Biochemist: The target is a UBC core domain-containing protein from Laurasiatheria.

Target sequence: MSHVGNLIEIHIPGPPSGHTGSCLKIECGPKYPEAPPFVRFVTKINMNGVNSSSGVVDPRAVSVLAKWQNSHSIEVVLQELRRLTMSEENVKHPQPPEGQRYSN

Starting minibinder: EESKLIALIKNSGLIDLELLEEIIRKIAENPNKRELVINYGNKTLIYRKLKDGRPKFEFYDGDRRKMTIYLTEDTIKVYLD

The two are predicted to dock like this:
């Protein structure tokens, strides 16, 4: 079966300083929303809880994923991820050159 | 088909369910329209049919666009503003 229908691709804008935002993929497995979604960054990012080689988000590093409840939604996951990415981007934390992507 | 992607977007929480069901009904009732607009409180949902047939949804809070969603064959693409 090549068609999945479980994939949400998210584009988060960059900070007001004008550099490129982030792109991530959220995969809702067959047990969603009973189970949390799988989250992976497509654009490279230096952020705690994100594997530097694969872009995979460790669910234990994101509170809404670590304490998942079936009443949570993709919206709540995005709100938390957006907060974390924009906070990290506003701090003097080195980031990879713009436009770099993880291998798919 | 539409049922799998629509089910995913319904369960995602990205769009208010009543609003989503209303726009789906209006699309079915107006198959020749390339644009449909729903106003709800201070918010606006705009549906557009792209040249290639893909649906596009834009969500406004007042005059500010908050989110754009494109439905492709197998992926929901979401652009946050």

Structural biologist: Every structure and effect on binding here comes from computational prediction, with nothing measured.

Biochemist: The first step is Y79T. The binder's Tyr79, in strand 5, rests against the target's His11. Does the substitution leave binding unchanged?

Structural biologist: No, predicted binding goes down. Threonine hardly reaches His11, and the binder's Leu80 loses the target's Ile10. The broad ring probably provided useful cover for the histidine.

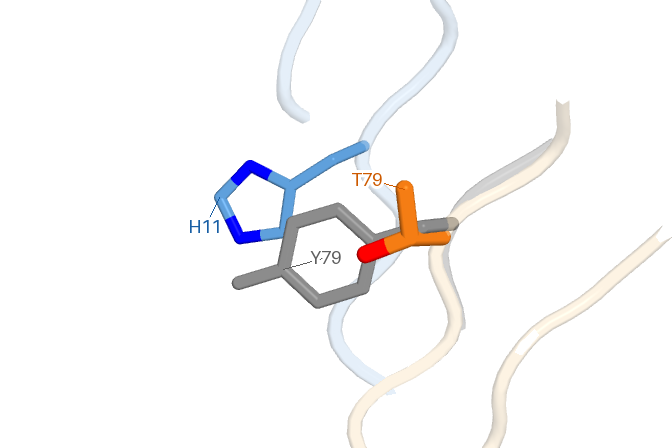
Y79T beside the target's His11, with the old side chain gray, the new one orange and target residues blue. Throughout, dashed lines are the polar contacts of just the one model drawn; the discussion ignores those that don't recur across predictions.

Biochemist: The binder's Val78 packs against the target's Ile10 and makes backbone hydrogen bonds with Glu9 and His11. Does V78K/Y79S, which also replaces that neighboring tyrosine, help or hurt?

Structural biologist: It hurts predicted binding badly, leaving no reliable pose. Putting a charge against Ile10 while removing the ring could disrupt the strand pairing, but I can't separate the effects.

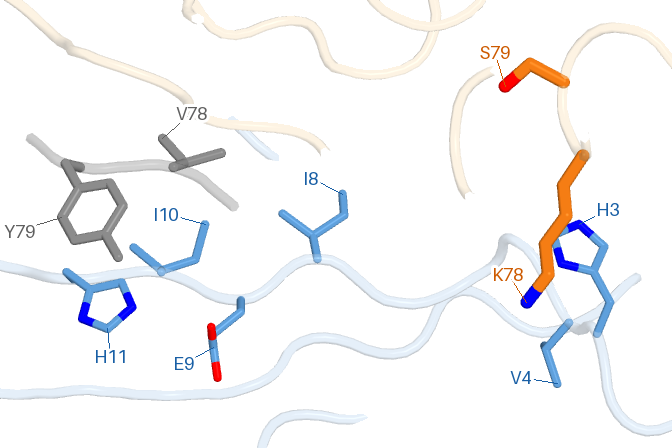
V78K/Y79S laid onto the earlier pose, near the target's Glu9, Ile10 and His11.

Biochemist: The binder's Glu73, in a loop, has no consistent contact. Its Leu80 touches the target's Ile10 and Arg82 and pairs backbones with His11. Does E73Q/L80G improve binding, or is it a liability?

Structural biologist: It's a predicted liability. Gly80 keeps the backbone bond but loses the packing, and the binder's Asp81 loses its hydrogen bond to Arg82. Glycine may loosen the strand's end, though Gln73, still without steady contact, could contribute.

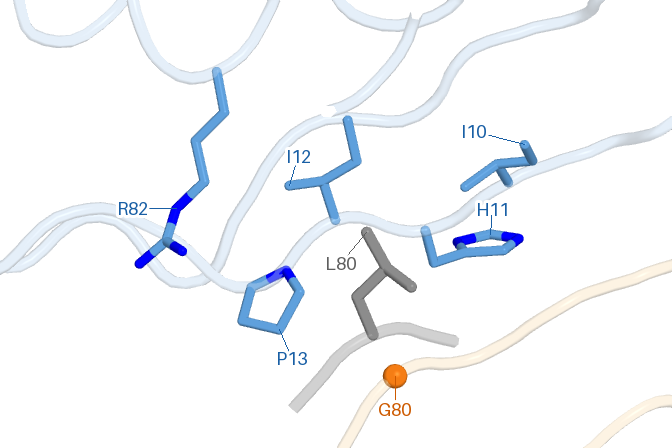
L80G near the target's Ile10, His11 and Arg82.

Biochemist: In helix 1, the binder's Asn11 has a backbone hydrogen bond to the target's Tyr32. Should I expect N11R to leave binding intact, or change it?

Structural biologist: Expect a change for the better. Arginine keeps that bond and also lies against Tyr32, plausibly because its long, flat-tipped side chain suits an aromatic surface. The binder's Leu14 and Asp74 gain the target's Ile8 and Val4 respectively, while Leu80 loses Ile10. N11R enters the working design.

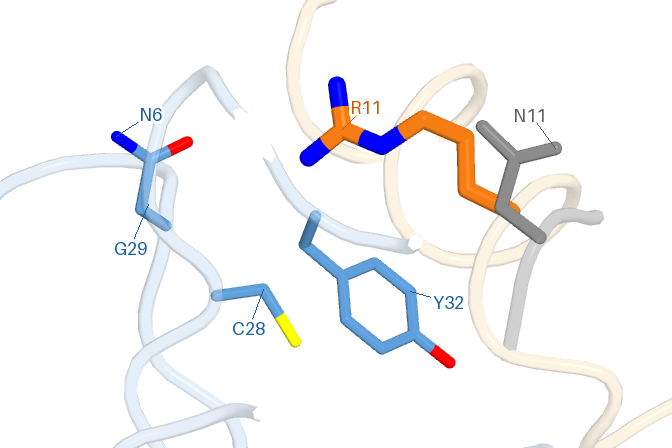
N11R near the target's Cys28, Gly29 and Tyr32.

Biochemist: The binder's Ser12, also in helix 1, sits against the target's Ile74, their backbones hydrogen bonded. True or false: S12M weakens binding.

Structural biologist: True, in the prediction. Methionine adds contacts with the target's Ile8 and Glu75, but the binder's Arg11 loses its bond to Tyr32, and Leu14 trades Ile8 for Glu75 and Leu78. The extra bulk seems to shift the helix.

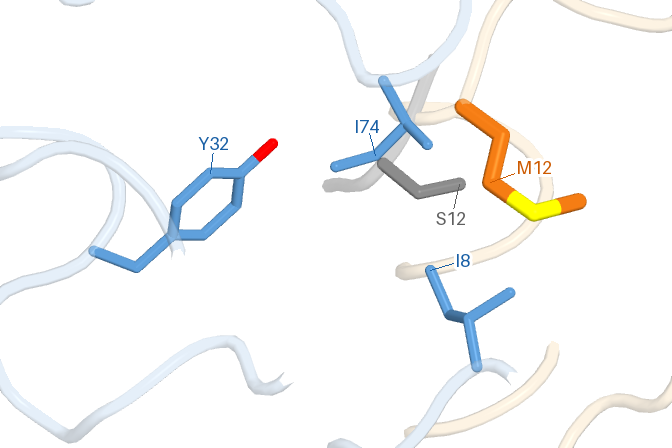
S12M among the target's Ile8, Tyr32 and Ile74.

Biochemist: Back to the binder's Tyr79, against the target's His11. Does Y79L leave binding unchanged?

Structural biologist: No, computed binding drops. Leucine still touches His11, and Leu80 regains Ile10, but the binder's Lys77 loses its packing and salt bridge with the target's Glu9. Hydrophobicity alone apparently can't replace the ring.

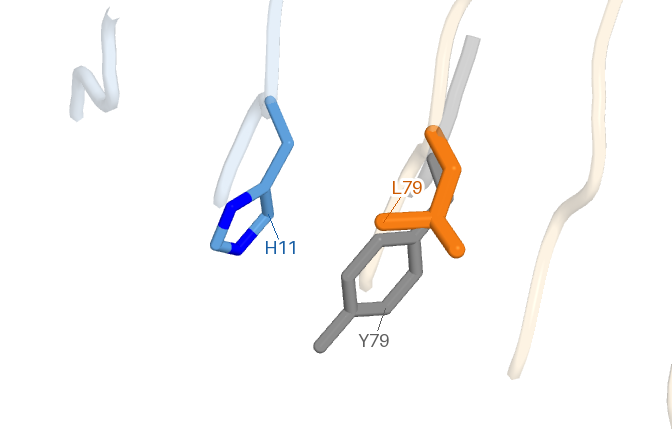
Y79L beside the target's His11.

Biochemist: The binder's loop residue Asp74 touches the target's Val4. Does D74N help or hurt?

Structural biologist: Neither, as modelled. The similarly sized asparagine keeps that contact, so the charge seems unimportant. The working design retains aspartate.

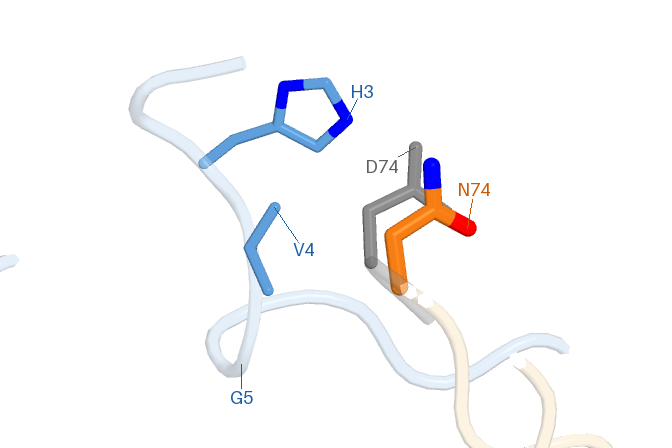
D74N near the target's His3, Val4 and Gly5.

Biochemist: S12L/K77A replaces the binder's serine against the target's Ile74 and its strand 5 lysine, salt-bridged to Glu9. An improvement or a liability?

Structural biologist: A severe predicted liability, with no trustworthy placement of the binder. Leucine may crowd the helix while alanine removes the charge pair, but their shares are unknown.

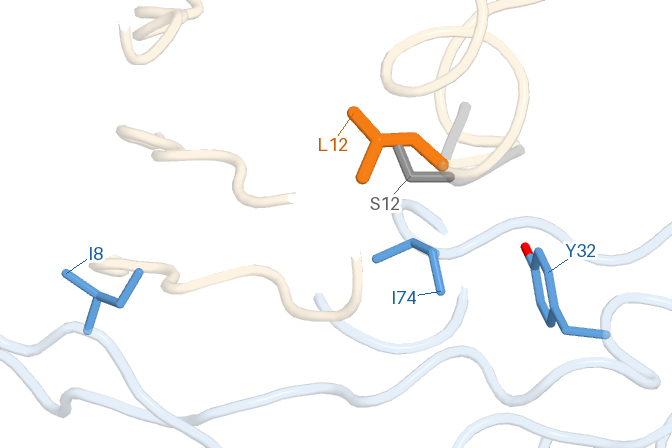
S12L among the target's Ile8, Tyr32 and Ile74.

Biochemist: R11W/K77Y puts aromatics where the binder's Arg11 meets the target's Tyr32 and its Lys77 meets Glu9. Should I expect binding to stay intact, or change?

Structural biologist: Expect a large change for the worse. The pose becomes too uncertain to read contacts. Rigid rings may fit poorly where flexible, positive side chains sat, and either could be responsible.

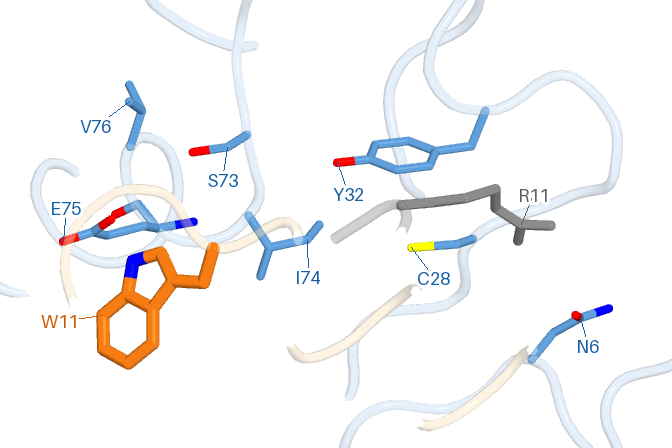
R11W laid onto the earlier pose, near the target's Cys28, Tyr32 and Ile74.

Biochemist: The binder's Thr75, in the loop before strand 5, touches the target's Leu7. True or false: T75M weakens binding.

Structural biologist: False, it's predicted to bind more strongly. Methionine reaches both Leu7 and Glu9, probably because a longer, flexible chain can lie along the target's strand. The binder's Leu80 regains Ile10, while Asp74 leaves Val4. T75M is carried forward.

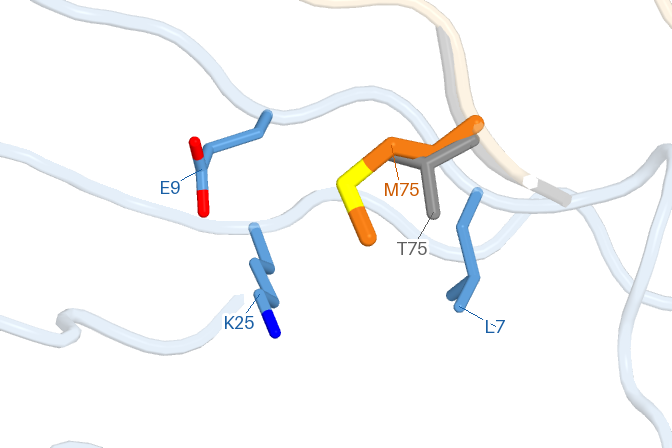
T75M near the target's Leu7, Glu9 and Lys25.

Biochemist: S12V/M75L changes that methionine, over the target's Leu7 and Glu9, and the serine against Ile74. Is binding unchanged?

Structural biologist: No, modelled binding falls. Leu75 keeps both contacts. Val12 adds the target's Ile8, Cys28 and Tyr32, but the binder's Leu8 loses Ile8 and Cys28. Valine may be displacing Leu8, though this pair can't establish the cause.

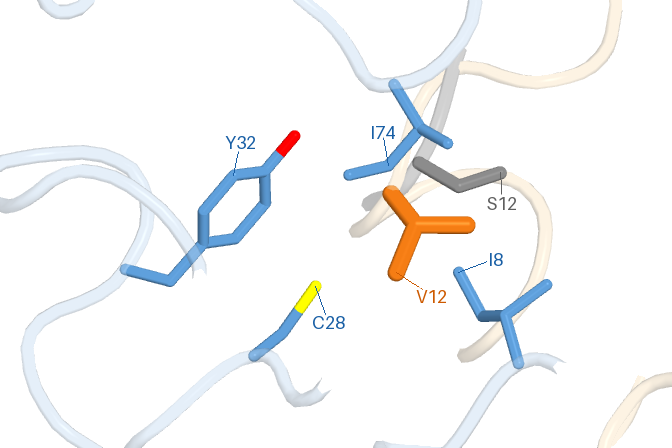
S12V among the target's Ile8, Cys28, Tyr32 and Ile74.

Biochemist: The binder's Glu1, in a loop at the chain's start, has no lasting target contact. Does E1D help or hurt?

Structural biologist: Neither; predicted binding is about the same. Aspartate keeps the charge and only grazes the target's Val4, so little difference makes sense. Glu1 stays.

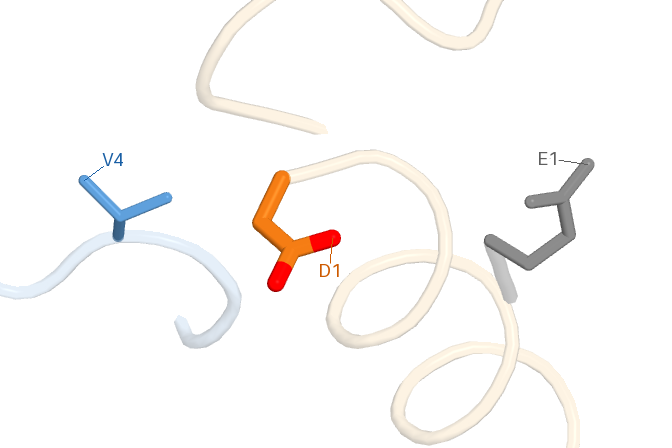
E1D near the target's Val4, with the old binder laid onto the new pose.

Biochemist: What about S12R, at the binder's serine against the target's Ile74? Does it improve binding, or is it a liability?

Structural biologist: The prediction makes it a liability. The backbone bond survives, but packing on Ile74 goes, and the binder's Leu8 loses the target's Asn6, Ile8 and Cys28. Again, a larger residue appears to unseat the helix.

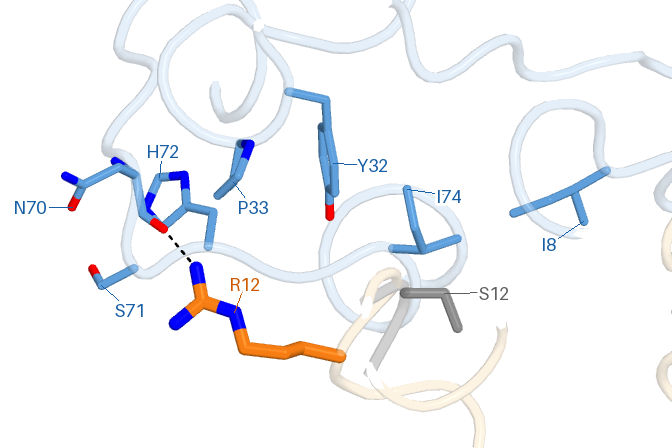
S12R near the target's Ile8, Tyr32 and Ile74.

Biochemist: The binder's Ile6, in helix 1, makes no steady contact. Its Ile76, in strand 5, packs against the target's Ile8 and pairs backbones with Leu7 and Glu9. Should I expect I6Y/I76P to preserve binding, or change it?

Structural biologist: Change it, with a predicted improvement. Tyr6 has no steady contact either. Proline keeps Ile8 and the Glu9 bond but, lacking an amide hydrogen, drops the Leu7 bond. The binder's Arg11 gains the target's Cys28 and Gly29, and Ser12 bonds to Tyr32, although Lys77 loses its salt bridge and Leu80 loses Ile10 and Arg82. Proline might stiffen the strand's entrance, but neither substitution can take sole credit. Both join the working design.

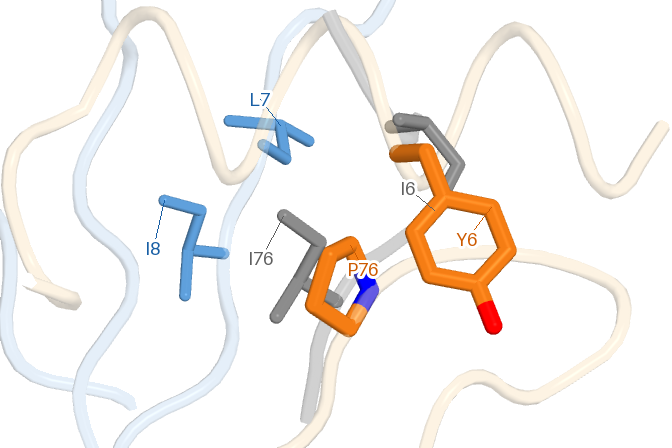
I6Y/I76P, with the target's Leu7 and Ile8.

Biochemist: That Pro76 sits against the target's Ile8 and bonds to Glu9. True or false: P76W weakens binding.

Structural biologist: True, it's predicted to be much weaker. Tryptophan keeps the backbone bond but loses Ile8. The binder's Lys77 recovers its salt bridge, yet Arg11 stops packing on Cys28 and Asp81 loses Arg82. The site probably needs something compact.

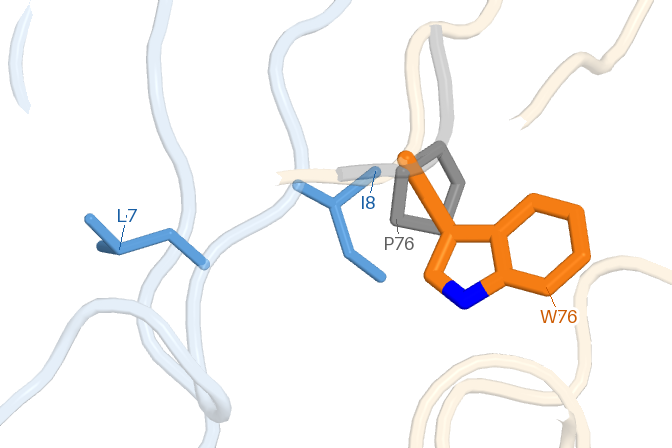
P76W beside the target's Leu7 and Ile8.

Biochemist: The binder's loop residue Leu14 touches the target's Ile8 and Ile74, and its Lys77 lies against Glu9. Does L14D/K77F leave binding unchanged?

Structural biologist: No, predicted binding falls sharply, and no dependable pose emerges. A carboxylate between isoleucines should be costly, and phenylalanine can't complement Glu9's charge. Either or both may matter.

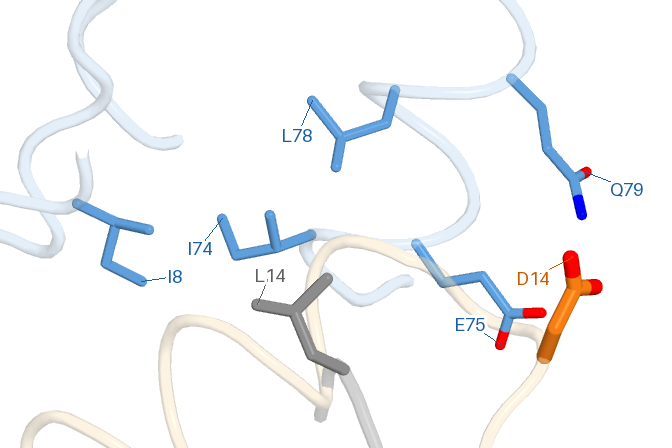
L14D laid onto the earlier pose, near the target's Ile8, Ile74 and Leu78.

Biochemist: The binder's Ser12 now bonds to the target's Tyr32 as well as Ile74. Does S12Y help or hurt?

Structural biologist: It hurts greatly in the model. Tyrosine abandons both, bonds to the backbone of the target's Gly5 and covers Asn6, Ile8 and Cys28, exactly the residues the binder's Leu8 loses. The ring seems to take Leu8's place.

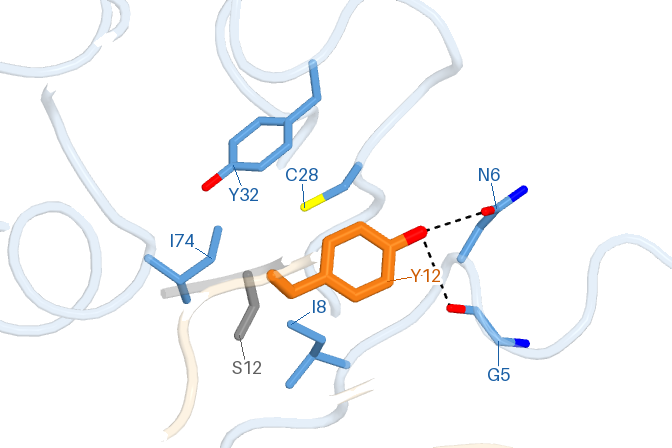
S12Y near the target's Gly5, Asn6, Ile8, Cys28, Tyr32 and Ile74.

Biochemist: The binder's Lys4, in helix 1, has no regular contact, while its Tyr79 rests on the target's His11. Is K4E/Y79W an improvement or a liability?

Structural biologist: A large predicted liability. Glu4 merely brushes the target's His3 and Val4, and Trp79 still covers His11. The binder's Arg11 stops packing on Cys28 and Tyr32, and Leu14 loses Ile8, despite some contacts returning elsewhere. The contacts don't reveal which substitution causes this.

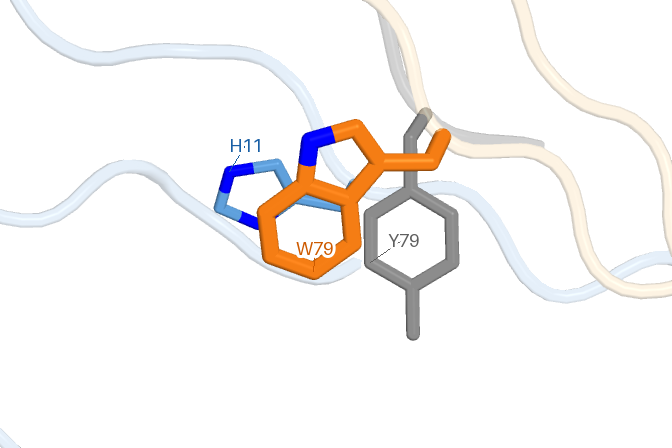
Y79W beside the target's His11.

Biochemist: Which design comes out best overall?

Structural biologist: The one carrying I6Y/N11R/T75M/I76P. It has a confidently modelled interface and is predicted to bind far better than the start.

Final sequence: EESKLYALIKRSGLIDLELLEEIIRKIAENPNKRELVINYGNKTLIYRKLKDGRPKFEFYDGDRRKMTIYLTEDMPKVYLD

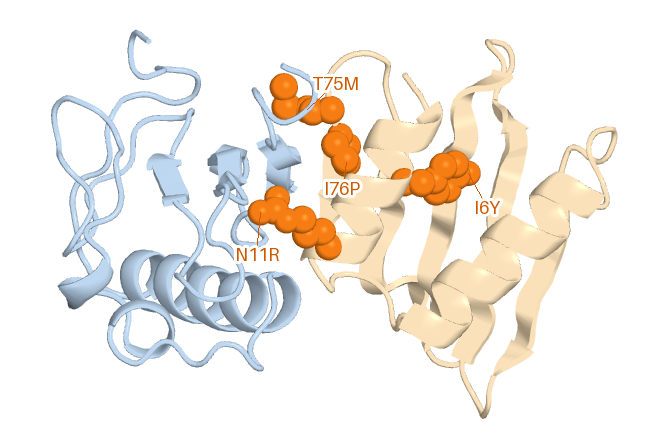
The final complex, with the target pale blue, the binder pale orange and side chains differing from the start as orange spheres.

Biochemist: What does this target want from a binder?

Structural biologist: The predictions favor a strand paired with the target's Glu9 and His11 backbone. Along it, they favor flexible Met75 over the target's Leu7, Glu9 and Lys25, compact Pro76 against Ile8, and hydrophobic Val78 against Ile10. Lys77 lies against Glu9 and Tyr79 covers His11, while Leu80 touches the target's Leu78 and Asp81 bonds to Arg82.

On the helix side, they favor nonpolar Leu8 against the target's Asn6, Ile8 and Cys28, long Arg11 against Cys28 and Tyr32, small Ser12 against Ile74, and nonpolar Leu14 between Ile8 and Ile74.

Avoid enlarging the binder's Ser12, putting tryptophan at 76 or shrinking Tyr79, since extra or retained contacts don't guarantee better predicted binding. Charges at 14 or 78, glycine at 80 and replacements for Lys77 also look unfavorable, though that evidence comes only from paired substitutions.